The target was methylated-DNA--protein-cysteine methyltransferase from an unclassified Helicobacter.

Target sequence: MYDAYMKAPKELGKAYLHICCSDTGVKSVFFCDSKIINENPNDIALCCIDQLQNYFKGLQRSFDLPLDLKGSNFQKKVWEHLCEIKFGETKSYKEIALQLGGSNYSRAVGTANSKNPISIIIPCHRVIANDGKLSGYAGGAEIKKWLLEHEKNVLLNHHQNKHS

Starting minibinder sequence: GKAEEARRLHAAFVATDPERGYEERDALYEEVKALLLEVRAAGAPDTPAGQREREEVNRLFVESLRALYEQLKKEEAEEEREHQ

A model of the two together, with the target as the first chain:
């Protein structure tokens, strides 16, 4: 197991992101307040830190990292569909459920979304309720709101820079 | 090409004193990263030479990343000593 920490953006109310990788991929990314585990990153973990830093800087909108996902077949299918949601876009829990075979899966999609092991890279923050509520995110509603606003602002600045 | 430019930038990165020239060193890292992003944007290479170029740019980028990570850890350790 290969562990590393990076500083989280100050506005998020968490000090760090904890990154854990195997020899084959990223296993988890979680927000945390303290460095409990000794750091020993492999190359995958270093690339993960770099791509997350680029994401926060608005310089990278998608991730090119191998993932080592553990979970049920249903959870993995949900997380795979989440990864198809583009930067700055959102989908509802119902829309994801329909892609998985029917709107009756909406609650189960919400549960799988909240159990996402790889924050940001699997973009569970991009799934919202039809009424716009931000519940159901593992890191809490404030982090989800910030991430959505960050992505919106990056796209707005890109359009402004292109026309300037 | 891109691999030759990445080697030049990485050599300059390695030659820069991490303690006295960290801003210049970070700028050189960003140039290597920009080359990697250009190589990725060009899509999958269709020749063995193109594949080797992509792999070399990526290798030099990862080496730069590890050096920056190690410097960051040294700085964090020094900061913790000052606050104890």
């Amino acid at each position: 197991m290969y562990d590393a920490y990076m500083k989280a953006p100050k506005e998020l109310g968490k000090a760090y992101l904890h990154i854990c990788c195997s020899d084959t991929g990223v296993k988890s990314v979680f927000f945390c307040d303290s460095k409990i585990i000794n750091e020993n990153p492999n190359d995958i973990a270093l690339c993960c830190i770099d791509q997350l830093q680029n994401y926060f800087k608005g310089l990278q909108r998608s991730f090119d990292l191998p993932l080592d996902l553990k979970g049920s077949n249903f959870q993995k299918k949900v997380w795979e569909h989440l990864c198809e949601i583009k930067f700055g876009e959102t989908k509802s829990y119902k829309e994801i459920a329909l892609q998985l075979g029917g709107s009756n899966y909406s609650r189960a999609v919400g549960t799988a979304n909240s159990k996402n092991p790889i924050s940001i890279i699997i973009p569970c923050h991009r799934v919202i309720a039809n009424d716009g509520k931000l519940s159901g995110y593992a890191g809490g509603a404030e982090i989800k709101k910030w991430l959505l606003e960050h992505e919106k602002n990056v796209l707005l600045n890109h359009h402004q820079n292109k026309h300037s | 090409g891109k691999a030759e430019e990445a080697r030049r930038l990485h050599a300059a990165f390695v030659a820069t004193d991490p303690e006295r020239g960290y801003e210049e060193r970070d700028a050189l890292y960003e140039e290597v990263k920009a080359l990697l992003l250009e190589v990725r944007a060009a899509g999958a290479p269709d020749t063995p030479a193109g594949q080797r170029e992509r792999e070399e740019v990526n290798r030099l980028f990862v080496e730069s990343l590890r050096a920056l990570y190690e410097q960051l850890k040294k700085e964090e350790a020094e900061e913790e000593r000052e606050h104890q």

All structures and binding changes described here were predicted computationally, not measured in the lab.

The first mutant carried R66Q, in the binder's third helix. Arg66 had formed a salt bridge with target Asp43, hydrogen-bonded to the backbone of Pro41 and rested against Leu46. For this variant, we'd expect weaker binding than for the starting design, which remained the running best. The mutant could not be placed confidently on the target. Glutamine is shorter and uncharged, so losing the salt bridge was a likely cause.

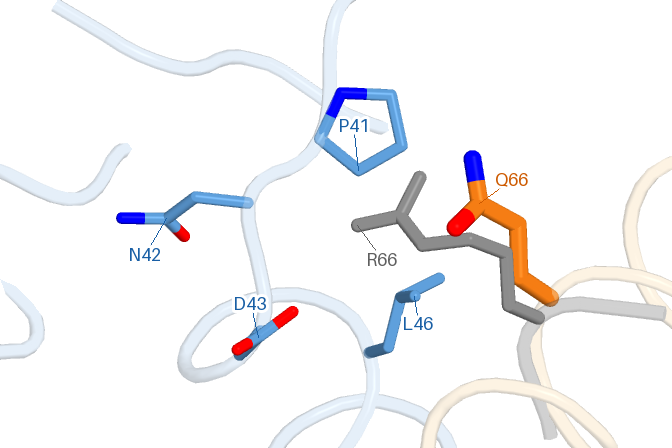
R66Q beside target Pro41, Asp43 and Leu46, with the old side chain gray, the new one orange and target residues blue. These views use one predicted model apiece and draw its polar contacts as dashes; only those that persist from model to model count as bonds in the text.

F61D replaced a third-helix phenylalanine that had only grazed target Asp50. It went down as a predicted regression from the running best. No reliable binding geometry emerged, perhaps because the new carboxylate repelled that of Asp50.

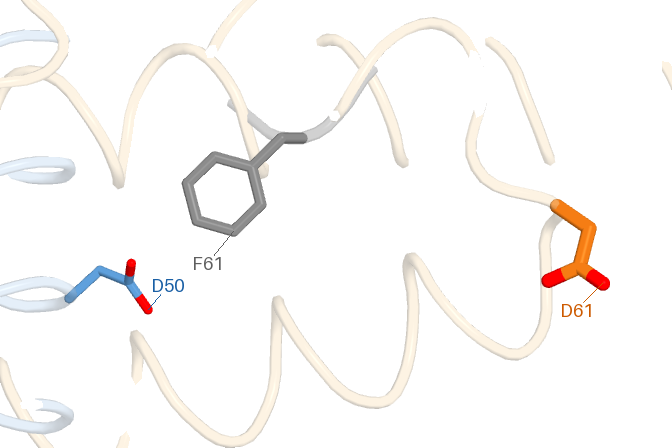
F61D laid onto the earlier design's pose, near target Asp50.

The next mutant paired R40M with R66N. Binder Arg40, in the second helix, had formed a salt bridge with target Asp64, as Arg66 had with Asp43. Predicted affinity was lower than the running best's. The placement was uncertain, and removing two charge pairs plausibly hurt, though neither edit's share could be isolated.

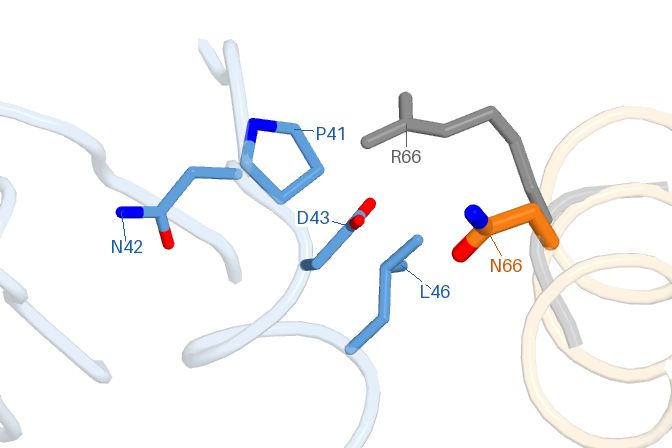
R66N laid onto the earlier design's pose, near target Pro41, Asp43 and Leu46.

F61Y and L65G changed neighboring turns of the third helix. Phe61 had brushed target Asp50, while Leu65 had lain against target Leu46, Cys47 and Asp50. The computed binding call was a loss. There were no trustworthy contacts to inspect. Glycine offers no side chain and tends to destabilize helices, which made it a suspect, but the two edits were not separated.

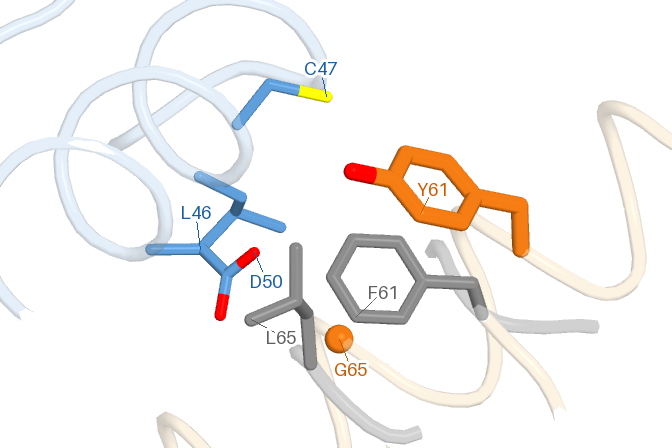
L65G and F61Y with target Leu46, Cys47 and Asp50.

K33D and R40K both sat in the second helix. Lys33 had made a salt bridge with target Asp50 and a hydrogen bond to Asn54, and Arg40 had paired with target Asp64. We'd expect this variant to bind more weakly than the running best. Its position on the target was unresolved. Reversing the charge beside Asp50 looked the harsher change, although lysine's shorter reach at position 40 may also have mattered.

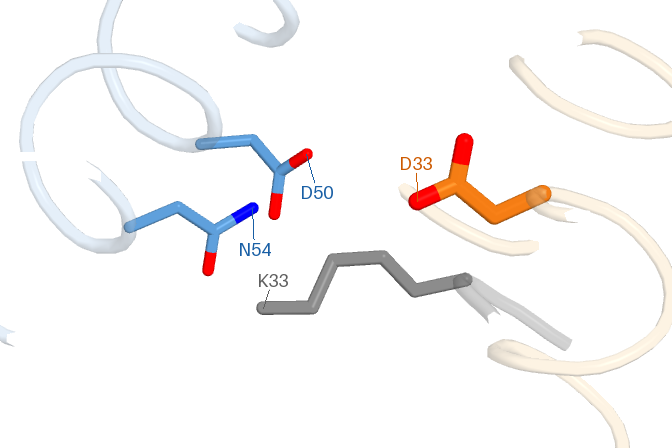
K33D with target Asp50 and Asn54.

K33H and R66W replaced the binder's salt-bridge partners for target Asp50 and Asp43, respectively. The prediction was a step back from the running best. No convincing complex formed. Histidine is mostly neutral and tryptophan uncharged, so both aspartates probably lost a counter-charge.

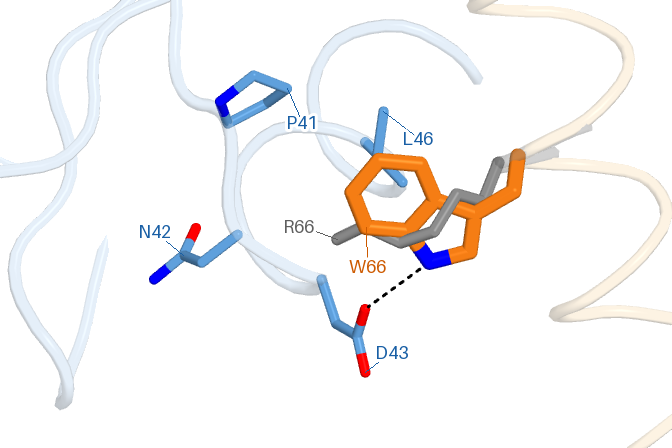
R66W with target Pro41, Asp43 and Leu46.

L65Y exchanged the leucine that had nestled against target Leu46, Cys47 and Asp50. Modelled affinity fell below that of the running best. With no dependable structure, one could only infer that the large, rigid ring fitted poorly so close to the target's helix.

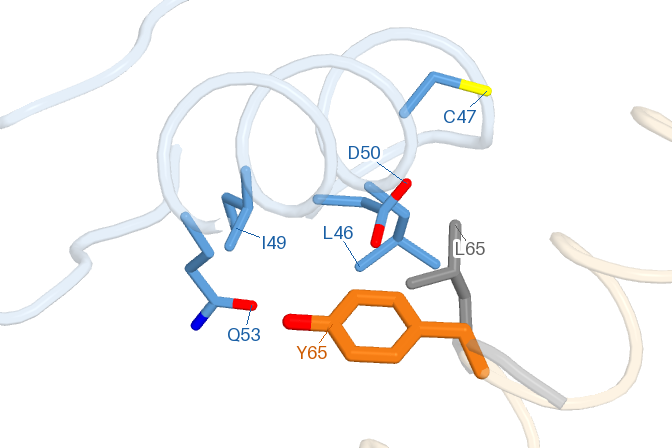
L65Y with target Leu46, Cys47, Ile49, Asp50 and Gln53.

K73Q lay farther along the third helix, where Lys73 had formed a salt bridge with target Glu39 while sitting near the like-charged Lys35. The call was a predicted loss of binding. The mutant's placement was unreliable, but the result suggested that attraction to Glu39 was worth more than relief from Lys35.

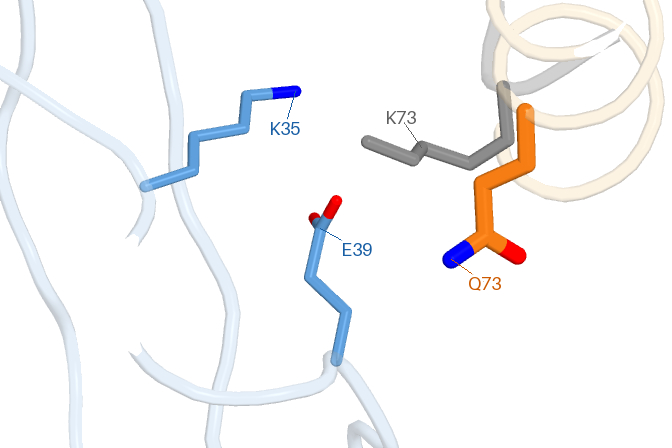
K73Q with target Lys35 and Glu39.

K33R changed the lysine that had contacted target Asp50 and Asn54. For this variant, we'd expect stronger binding than the running best's. Arg33 kept the Asp50 salt bridge, leaned on Asn54 and added a hydrogen bond to Gln60 in a target loop. Arginine probably helped by preserving the charge while offering more reach and more hydrogen-bond donors. K33R was carried forward.

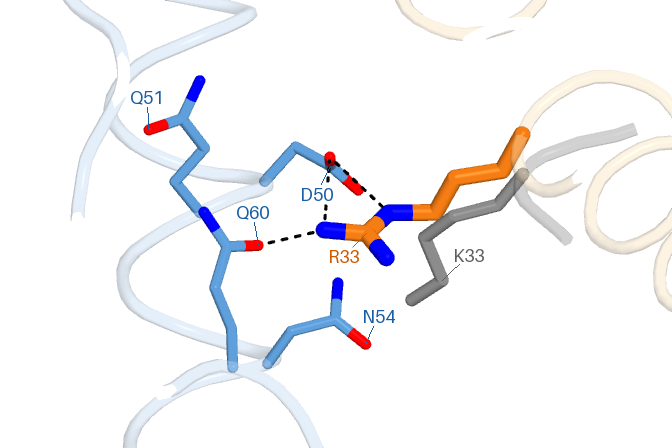
K33R with target Asp50, Gln51, Asn54 and Gln60.

R40S came with V62K. Arg40 had paired with target Asp64, and third-helix Val62 had sat against target Asp43. This mutant registered as a large predicted regression from the running best. It could not be docked with confidence. A lysine near Asp43 might sound attractive, but the lost Asp64 bridge, crowding at position 62, or both may have outweighed any benefit.

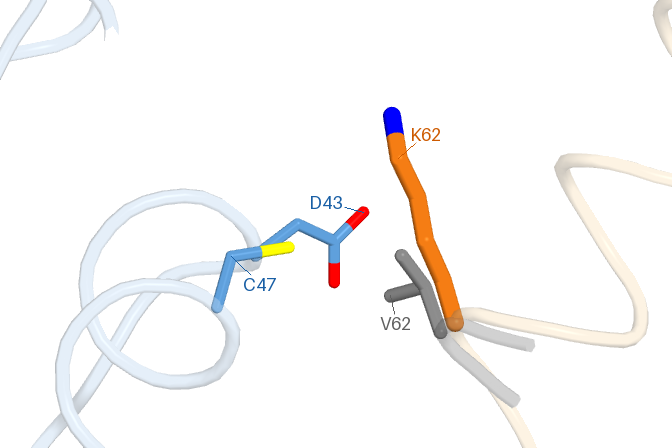
V62K with target Asp43 and Cys47.

R66M and Y69N altered two binder residues that had both touched target Pro41 and Leu46, with Arg66 also bridging to Asp43. Computed affinity was far lower than the running best's. No credible arrangement was found. Giving up a charge pair and an aromatic ring together likely left this patch with little to hold.

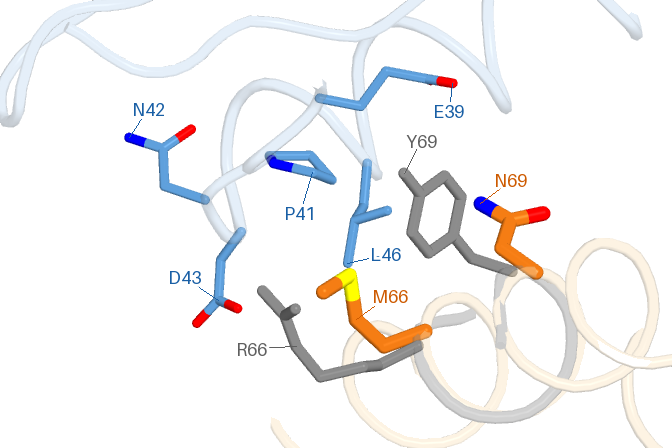
Y69N and R66M laid onto the earlier design's pose, near target Glu39, Pro41, Asp43 and Leu46.

E30N, in the second helix, and N58Y, in the third, replaced residues that had made no consistent contact with the target. The predicted binding call was a gain. Tyr58 settled against target Cys47 and binder Arg33 gained packing against Asp50, while Asn30 still had no regular partner. The added ring, or one less negative charge near an acidic surface, could have been responsible. Both edits joined K33R in the running best.

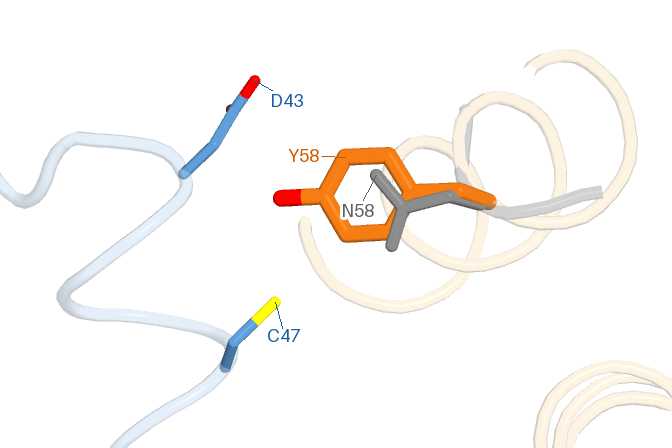
N58Y with target Asp43 and Cys47.

Y29K replaced a second-helix tyrosine that had hydrogen-bonded to target Asp50. Here we'd expect tighter binding than the running best's. Lys29 lay against Asp50 and formed a salt bridge with it, while binder Arg33 let go of Asp50 and Asn54. Binder Tyr69 reached target Ile49, and binder Asp26 paired with target Lys57, though it also came near the like-charged Asp50. Position 29 was apparently a good place from which to supply Asp50's counter-charge, and the edit was kept.

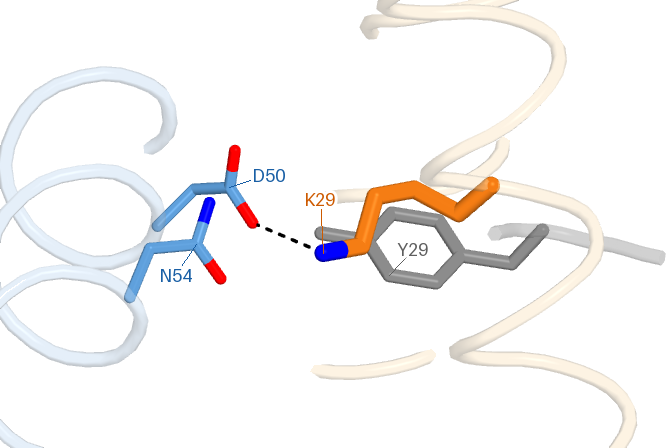
Y29K with target Asp50 and Asn54.

K29H then replaced that lysine, the salt-bridge partner of target Asp50. The result was a steep predicted regression from the running best. His29 made only a hydrogen bond to Asp50. Binder Arg33 resumed its bridge to that residue and binder Asp26 no longer sat close to it, but these shifts did not compensate. Since both tyrosine and histidine trailed lysine, a flexible, positively charged side chain seemed to suit this position.

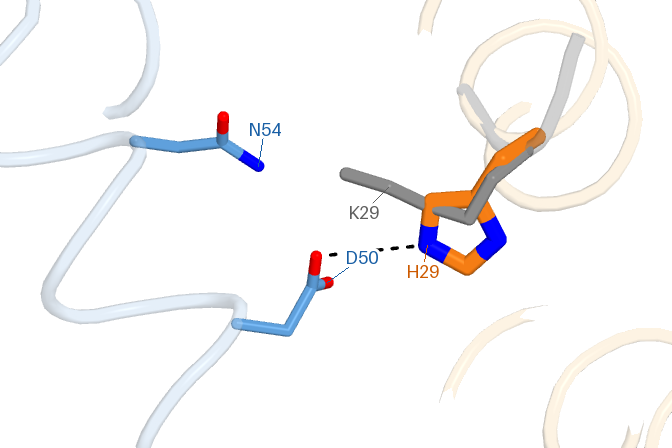
K29H with target Asp50 and Asn54.

F61Y was next combined with L65A. Phe61 had only skimmed target Cys47 and Asp50, whereas Leu65 had pressed against both and against Leu46. Predicted affinity was higher than the running best's. Tyr61 packed against Cys47 and Asp50 and hydrogen-bonded to the latter, while Ala65 hardly met the target. Binder Asn30 gained a hydrogen bond to target Asn54, and binder Arg33 and Leu37 came to rest on target Gln51 and Asp64, respectively. Binder Arg66 lost its hydrogen bond to the Pro41 backbone.

A smaller residue at 65 may have let the second helix settle closer. F61Y had fared worse alongside glycine, consistent with alanine's greater support for a helix, although the background sequence had also changed. Both edits were carried forward.

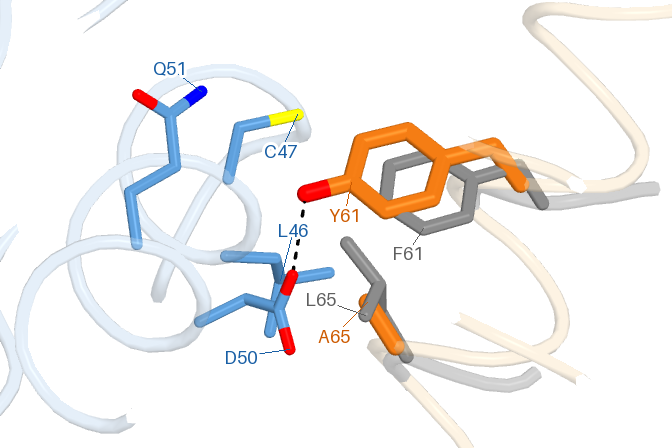
F61Y and L65A with target Leu46, Cys47, Asp50 and Gln51.

Y58E was paired with A65L. By now Tyr58 only brushed target Asp43, Ile44 and Cys47, and Ala65 lightly touched target Leu46 and Asp50. The computed call was a loss against the running best. Glu58 found no lasting contact. Leu65 regained its packing and Arg66 its backbone hydrogen bond, but the new contacts of binder Asn30, Arg33 and Leu37 vanished. That reversal fitted the idea that bulk at 65 held the second helix away, though an added negative charge near target Asp43 could also have contributed. Neither edit was kept.

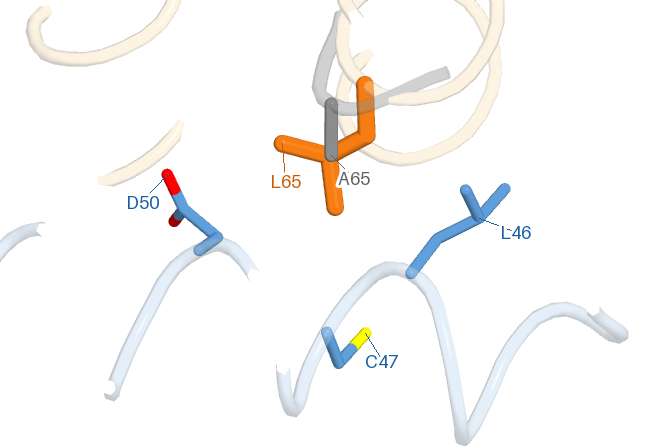
A65L with target Leu46, Cys47 and Asp50.

The best design overall carried Y29K, E30N, K33R, N58Y, F61Y and L65A. It had a confidently modelled interface and was predicted to bind far better than the start.

Final sequence: GKAEEARRLHAAFVATDPERGYEERDALKNEVRALLLEVRAAGAPDTPAGQREREEVYRLYVESARALYEQLKKEEAEEEREHQ

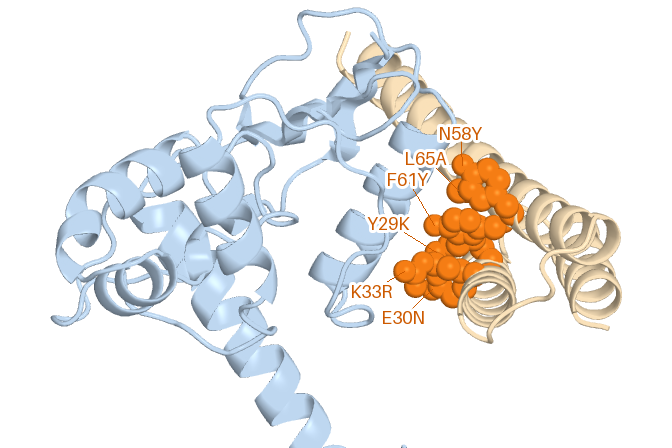
The whole final complex, with the target pale blue, the binder pale orange and side chains that differ from the start as orange spheres.

Taken together, the predictions favored a binder whose second and third helices met the target's acidic residues with positive charges: Lys29 for Asp50, Arg40 for Asp64, Arg66 for Asp43 and Lys73 for Glu39. Single edits supported positions 29, 66 and 73, as well as arginine at 33, which reached target Gln60. Arg40 was only ever changed alongside another residue. At the edges of the final interface, binder Asp26, Glu76, Glu79 and Glu80 paired with target lysines, although no edit tested them.

Between these charges, on the evidence of paired edits, the predictions favored tyrosine at 61 against target Cys47 and Asp50, tyrosine at 69 over target Pro41, Leu46 and Ile49, and compact side chains at 62 and 65, with neutral residues at 30 and 58. They disfavored removing the binder's positive charges, placing acids at 33 or 61 beside target Asp50, and putting a bulky ring, or probably glycine, at 65.